A binder for this site has to cover a partly oily helical surface while accommodating the charged side chains scattered around it. The target is a DUF357 domain-containing protein from the TACK group, possibly a single domain of it, and the binder is a nanobody. All structures and binding effects described here are computed, not measured.

Target sequence: MEADLVRRGLEELIRSIDLELAKTEVRLTAIAEKFGLSSWKELENFFKRGIDNPEIDLAWAEYCYLKDRRESLLKDRERAFQLLSRG

Starting nanobody: EVQLLESGGGEVQPGGSLRLSCAASGFDFRFSMMSWYRQAPGKQREWVSTIIARRITNYAESVKGRFTISRDNAKNTLYLQMSSLRAEDTAVYYCAKERPTENFLTAGESDVDYWGQGTLVTVKP

A model of the two together, with the target as the first chain:
């Protein structure tokens, strides 16, 4: 197997992950803007306030999905980067 | 390390009540989809109930109106309040952490990330 083919495959994977991360962050930002927050990084503290509101509950459920997806993508990216950086 | 530890199982008379607990650790419980499953002797494991976010709950038809799922995010604990228990409710009950899918309002056994070890509920004849 050619090392050049493996390297190109890993580089393509990282680019695909970065696109998916960007899409995920766009969705997180949209939720934050809906509730008047300046950054999606404020969402966890916002949800922790425990406001009893159906729109917030639905946004919280979507946040759970996006958080899990983002964490999964970051793990995959780290592993791909480690493999690419060998040697 | 993710751990899910069920407790509260035991023997109960028909029509009785039990409250199951699941102590969770090793993950961000507040932002996780959590479920209960059960497996009766000789049967396939079946979904019982799911809680998403603060209070979005769903139930299997066989337990609707009798069982209530809830969570205490400050204590990292999931609950199942069981009432009007029947012989067919006899099973090992499992706490489960679900991975959300693109349809983040639904759950299924194929999406379970971690299982607890189970707690036995026996409803006497």
């Amino acid at each position: 197997m050619e090392a050049d083919l493996v390297r190109r495959g890993l580089e393509e994977l990282i680019r695909s992950i970065d696109l998916e991360l960007a899409k995920t962050e766009v969705r997180l930002t949209a939720i934050a803007e809906k509730f008047g927050l300046s950054s999606w990084k404020e969402l966890e503290n916002f949800f922790k306030r425990g406001i009893d509101n159906p729109e917030i509950d639905l946004a919280w459920a979507e946040y759970c999905y996006l958080k899990d997806r983002r964490e999964s993508l970051l793990k995959d990216r780290e592993r791909a980067f480690q493999l690419l950086s060998r040697g | 390390e993710v751990q899910l530890l069920e407790s509260g199982g035991g023997e109960v008379q028909p029509g009785g009540s039990l409250r199951l607990s699941c102590a969770a650790s090793g993950f961000d419980f507040r932002f996780s989809m959590m479920s209960w499953y059960r497996q009766a002797p000789g049967k396939q494991r079946e979904w019982v109930s799911t809680i998403i976010a603060r209070r979005i709950t769903n139930y299997a038809e066989s337990v609707k109106g009798r069982f209530t799922i809830s969570r205490d995010n400050a204590k990292n604990t999931l609950y199942l309040q069981m009432s009007s228990l029947r012989a067919e409710d006899t099973a090992v009950y499992y706490c489960a952490k679900e991975r959300p899918t693109e349809n983040f309002l639904t759950a299924g056994e194929s999406d379970v990330d971690y299982w607890g070890q189970g707690t036995l509920v026996t409803v006497k004849p």

Residues are numbered sequentially along each chain, not by an antibody scheme. The nanobody uses all three binding loops: CDR1 lies near the target's Trp60 and Lys67, CDR2 near its Asp52 and Ala61, and CDR3 near its Tyr65 and Asp68. Each design is made from the current lead, initially the starting nanobody, and compared with it.

The first design makes two changes in CDR2, Arg54→Gly and Arg55→Lys. Both arginines form salt bridges with target Asp52, and Arg54 also rests on target Trp60 and hydrogen-bonds to the backbone of Gly50. Computed binding goes down. Lys55 keeps its bridge, but Gly54 only grazes the target, so the missing side chain or a floppier loop is the likelier cause.

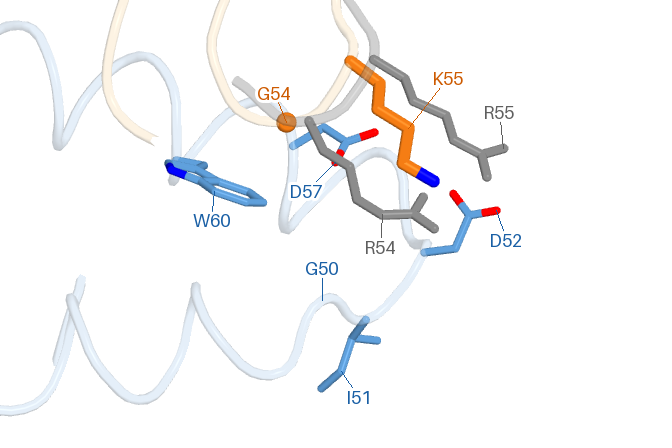
Arg54→Gly and Arg55→Lys near target Gly50, Asp52 and Trp60, with old side chains gray, new ones orange and target residues blue. Dashes in these pictures mark polar contacts in a single prediction; the text follows the consensus of the predictions, so the two can differ.

Next come Phe31→Leu in CDR1 and Phe104→Tyr in CDR3. Phe31 nestles among the target's Glu44, Phe47, Lys48, Trp60, Tyr63, Cys64 and Lys67, while Phe104 covers its Ala61, Glu62 and Tyr65. The pair is predicted to diminish binding. Leu31 no longer reaches target Phe47, Lys48 or Lys67, and Tyr104 retains only Ala61. Either loss of packing could contribute.

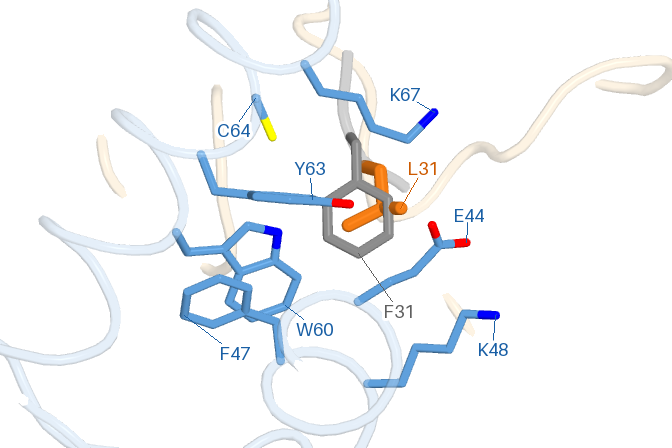
Phe31→Leu among target Phe47, Trp60, Tyr63 and Lys67.

Phe31→Leu is then made alone, in the same cluster of target residues. Computed binding falls. Leucine touches only target Glu44, Tyr63 and Cys64, and the binder's Asp28 loses its salt bridge to target Lys67. Being hydrophobic is apparently not enough here, since a broad, flat ring spans surfaces that leucine cannot.

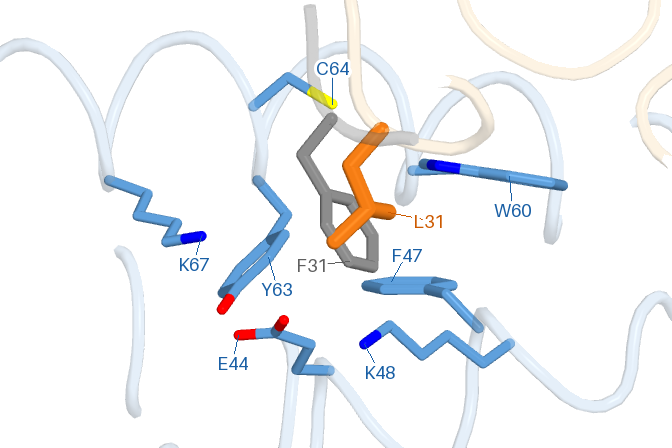
Phe31→Leu with target Glu44, Phe47, Trp60, Tyr63 and Cys64.

Arg55→Gly with Phe104→Pro replaces a salt bridge partner of target Asp52 and the ring lying on target Ala61, Glu62 and Tyr65. Computed binding drops sharply, and no reliable bound arrangement emerges. Losing the charge or reshaping a loop might be responsible, but there are no contacts to judge by.

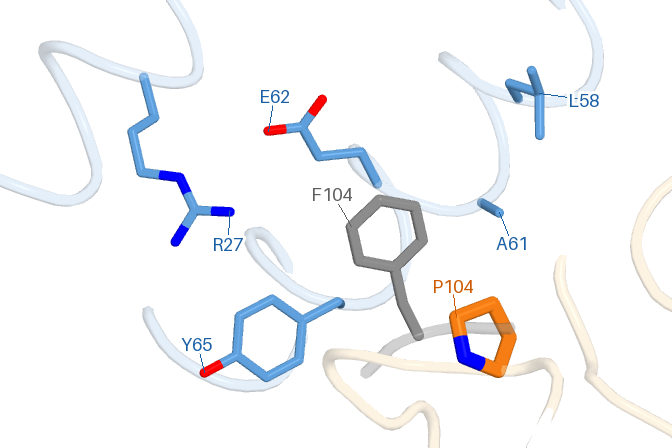
Phe104→Pro beside target Ala61, Glu62 and Tyr65.

Thr106→Val and Gly108→Arg alter CDR3 positions that have no steady contact with the target. Together they are predicted to boost binding, and this design becomes the current lead. Neither new residue settles on the target, but binder Arg54 gains a salt bridge to target Asp57, and binder Glu102 gains one to target Arg27 plus a hydrogen bond to Tyr65. The effect seems indirect, perhaps through loop shape or added positive charge facing a site rich in acidic residues.

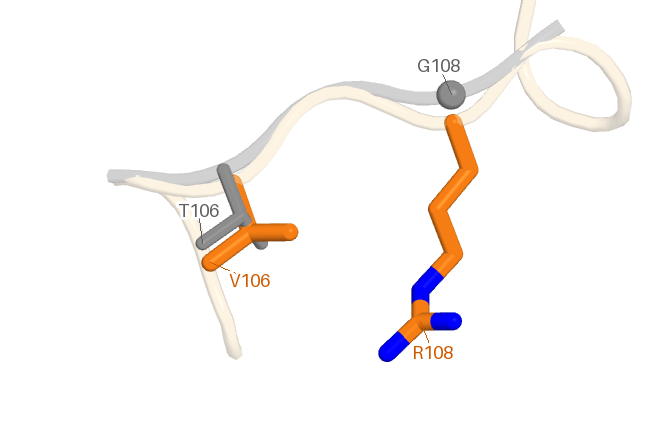
Thr106→Val and Gly108→Arg, with no target residue close enough to draw.

Also in CDR3, Pro100→Phe and Phe104→Lys replace a proline seated on target Tyr65 and Asp68 and the ring over target Ala61, Glu62 and Tyr65. Computed binding goes far down. The new side chains keep those neighbours, and Phe100 adds target Cys64, yet CDR1 loses its hold on target Lys67. Proline's backbone constraint may matter, and lysine may be costly to shield from water.

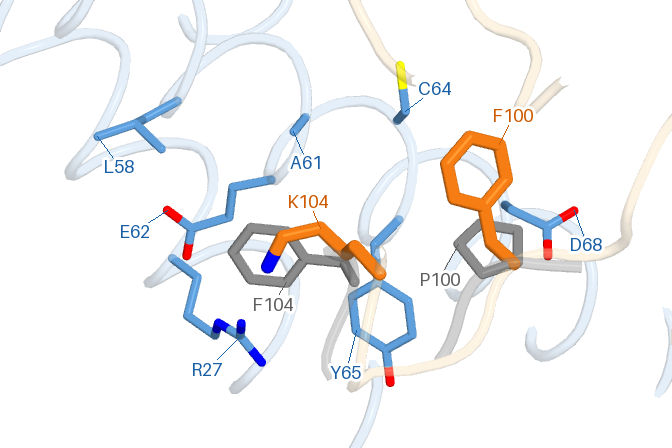
Pro100→Phe and Phe104→Lys near target Ala61, Glu62, Tyr65 and Asp68.

Another design combines Arg54→Phe with Pro100→Lys. In the current lead, Arg54 pairs with target Asp52 and Asp57 and touches Gly50 and Trp60, while Pro100 sits on target Tyr65 and Asp68. The changes are predicted to diminish binding greatly, leaving the nanobody without a dependable placement. Lost salt bridges and a less constrained CDR3 are both plausible causes.

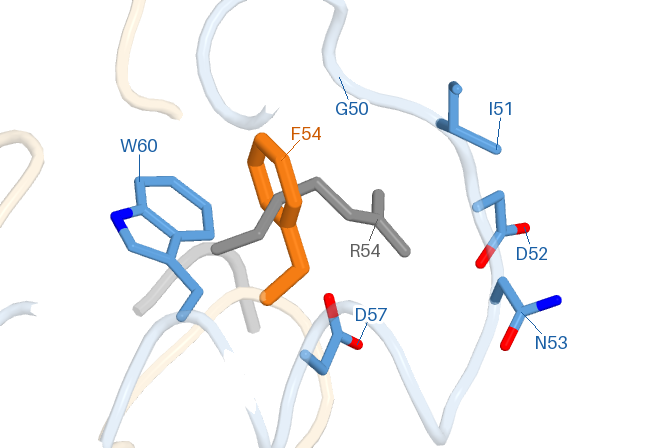
Arg54→Phe near target Asp52, Asp57 and Trp60.

Arg54→Gln, on its own, swaps that same partner of the target's aspartates for a neutral polar residue. Computed binding stays about level, and the change is not kept. Gln54 gives up the salt bridges but still lies against target Trp60. The charge here thus looks dispensable, perhaps because exposed ion pairs gain little over contact with water.

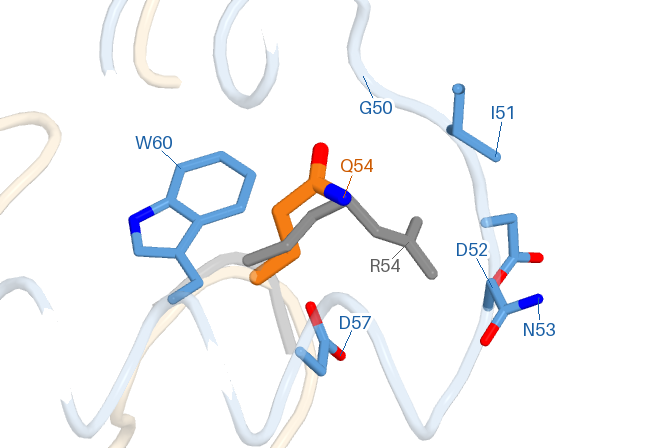
Arg54→Gln near target Gly50, Asp52, Asp57 and Trp60.

Glu98→Gln neutralizes a CDR3 residue that makes no lasting contact with the target. Computed binding goes up, and the change joins the current lead. Gln98 also stays off the target, but CDR2's contacts shift. Binder Ile52 reaches target Cys64, and binder Arg54 trades its bridge to target Asp52 for hydrogen bonds to the backbone of Gly50 and Ile51. Removing a negative charge may ease repulsion from the acidic site or subtly reposition the loops.

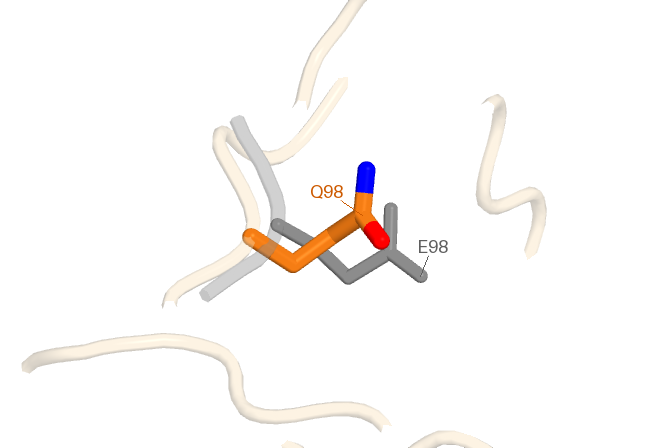
Glu98→Gln, with no target residue near enough to show.

Arg99→Lys and Arg108→Gly follow. Arg99 forms a salt bridge with target Asp68, whereas Arg108 has no steady partner. A large fall in computed binding results. Lys99 keeps the bridge and adds a hydrogen bond to target Ser72, so the contacts do not explain the loss. Undoing the earlier change at position 108 may play a part.

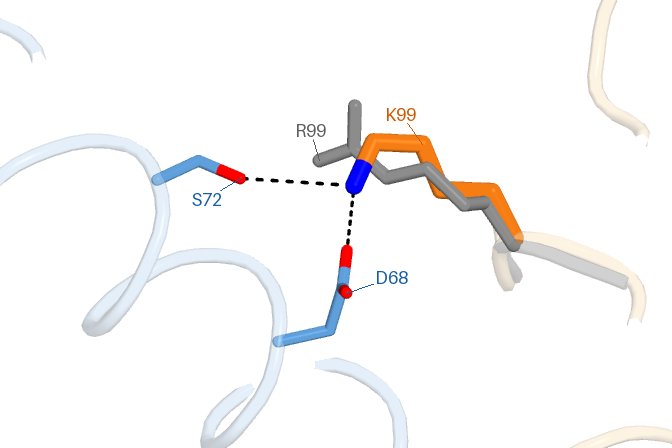
Arg99→Lys beside target Asp68 and Ser72.

Ser32→Leu and Ile52→Met change a CDR1 residue that just brushes target Cys64 and a CDR2 residue resting on target Ala61 and Cys64. They are predicted to diminish binding strongly. Met52 keeps the same partners and Leu32 skims target Trp60, while binder Arg30 loses both its packing and its backbone hydrogen bond with that tryptophan. Extra bulk may be nudging CDR1 out of place.

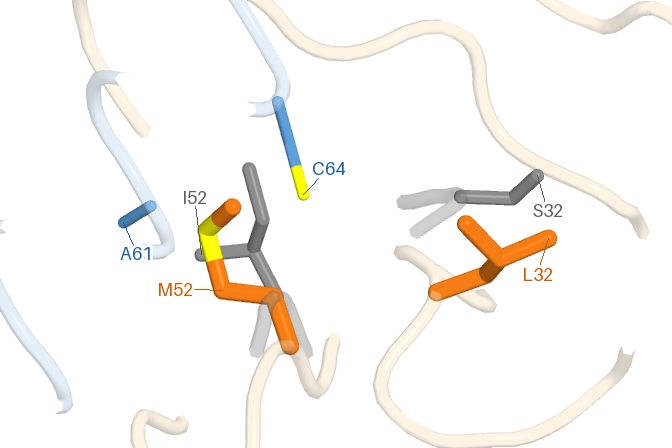
Ser32→Leu and Ile52→Met by target Ala61 and Cys64.

Arg30→Tyr is paired with Pro100→Met. Arg30, in CDR1, lies along target Lys48 and Trp60 with a backbone hydrogen bond to the latter, and Pro100 meets target Tyr65 and Asp68. Computed binding goes down steeply. Tyr30 keeps the packing without the hydrogen bond. Met100 adds contact with target Cys64 and a backbone hydrogen bond to Asp68, but binder Arg99 loses its bridge to that aspartate. Removing the proline is again a suspect, though tyrosine may share the blame.

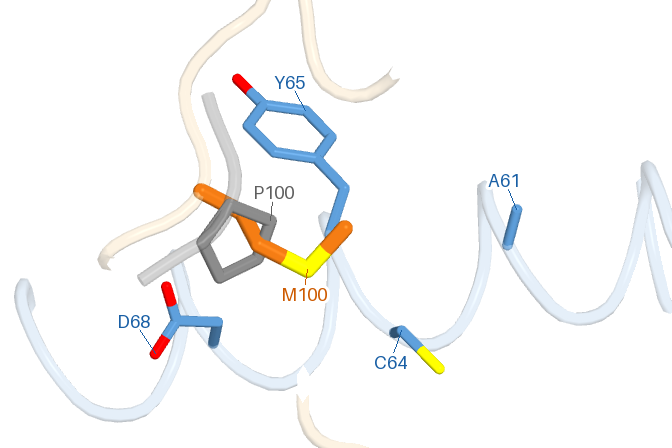
Pro100→Met near target Cys64, Tyr65 and Asp68.

Ile52→Tyr and Ile56→Tyr put rings into CDR2, where Ile52 touches target Ala61 and Cys64 and Ile56 touches target Asp57 and Leu58. Computed binding is far lower, and no trustworthy complex is predicted. The isoleucines lie against a helix, which probably leaves too little room for one or both tyrosines.

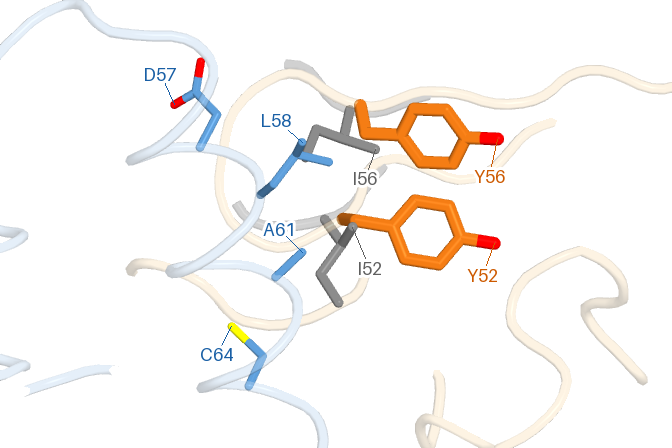
Ile52→Tyr and Ile56→Tyr laid onto the earlier design's pose, near target Asp57, Leu58, Ala61 and Cys64.

Arg55→Asn and Arg99→Tyr replace two salt bridge partners, the first of target Asp52 and Asp57, the second of target Asp68. This is predicted to diminish binding severely. Asn55 makes no steady contact, and Tyr99 merely leans on Asp68. Losing charge pairing in two loops at once is a likely reason.

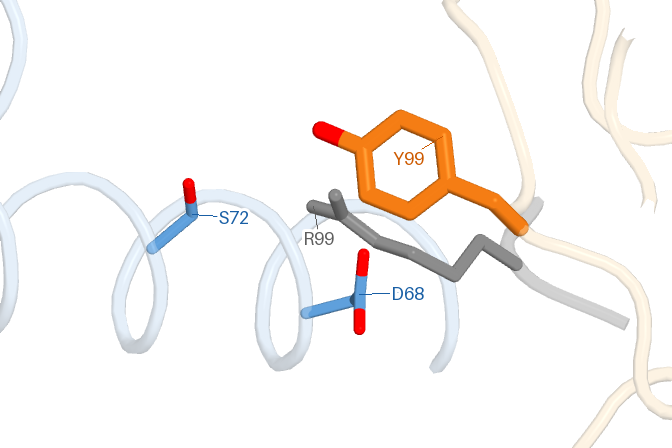
Arg99→Tyr beside target Asp68 and Ser72.

With Ile52→Trp and Glu102→Tyr, aromatic rings replace the isoleucine on target Ala61 and Cys64 and the CDR3 glutamate on target Tyr65. Computed binding plunges, and the nanobody's position becomes uncertain. Crowding at position 52 would fit the other replacements there, although none is tested alone.

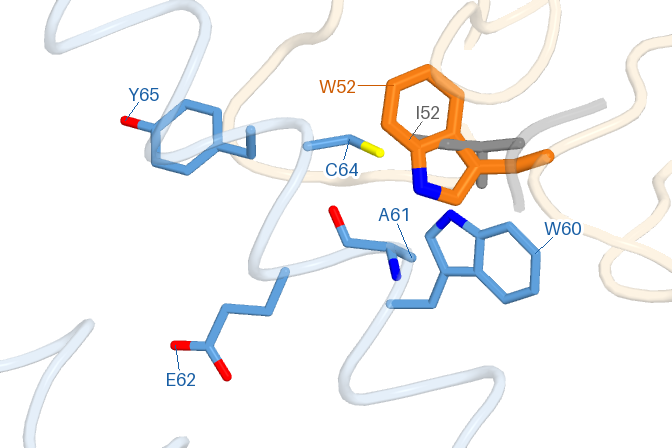
Ile52→Trp near target Trp60, Ala61, Cys64 and Tyr65.

Arg99→Asp reverses the charge of the residue paired with target Asp68. Computed binding goes down. Asp99 now sits close to a like charge, so an attraction has probably become a repulsion.

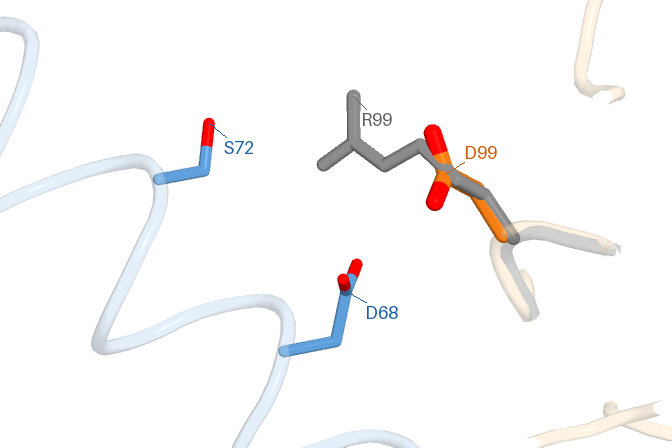
Arg99→Asp beside target Asp68 and Ser72.

Arg30→Phe comes with Phe104→Pro. Arg30 lies along target Lys48 and Trp60, while Phe104 touches only target Ala61 in the current lead. The pair is predicted to boost binding, and both changes are kept. Phe30 preserves the old packing and the backbone hydrogen bond to target Trp60, and also reaches target Phe47. Pro104 hardly meets Ala61, and binder Arg54 regains its bridge to target Asp52. Fuller coverage of the aromatic patch is a plausible explanation, though proline may also help by stiffening CDR3.

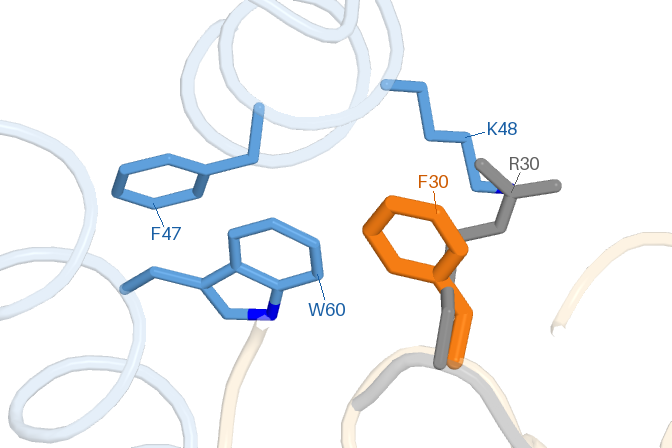
Arg30→Phe against target Phe47, Lys48 and Trp60.

This design is the best overall, with computed binding far above that of the start. It carries Arg30→Phe, Glu98→Gln, Phe104→Pro, Thr106→Val and Gly108→Arg, and its interface is predicted with confidence.

Final nanobody: EVQLLESGGGEVQPGGSLRLSCAASGFDFFFSMMSWYRQAPGKQREWVSTIIARRITNYAESVKGRFTISRDNAKNTLYLQMSSLRAEDTAVYYCAKQRPTENPLVARESDVDYWGQGTLVTVKP

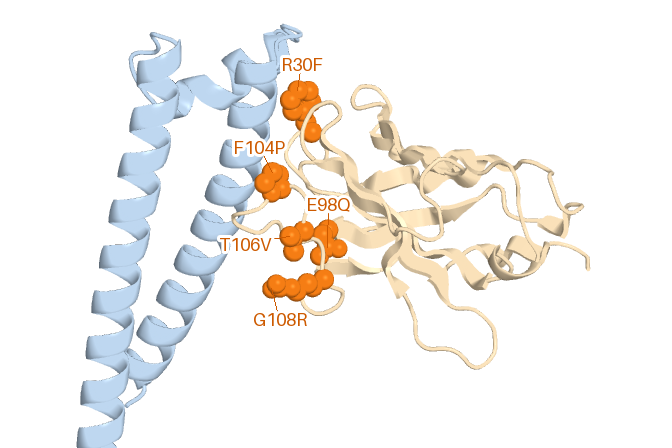
The whole final complex, with the target pale blue, the binder pale orange and side chains that differ from the start as orange spheres.

For this target, the predictions favor an aromatic CDR1 over the patch around the target's Phe47, Trp60 and Tyr63. Binder Phe31 has direct support, since leucine does worse, while Phe30 succeeds as half of a pair. In CDR2 they favor compact hydrophobic side chains, Ile52 and Ile56, against the helix running from target Asp57 to Cys64. Around this core they favor positive residues facing the target's aspartates, with Arg55 by Asp52 and Arg99 by Asp68, whereas binder position 54 tolerates a neutral glutamine. In CDR3, the better predicted designs keep Pro100 on target Tyr65 and Asp68 and carry a more positive charge at positions just off the interface.

The clearest things to avoid are trading the ring at binder position 31 for leucine and placing an acid at position 99. Larger rings at 52 or 56 and replacements for Pro100 also accompany large predicted losses, though only in combination with other changes.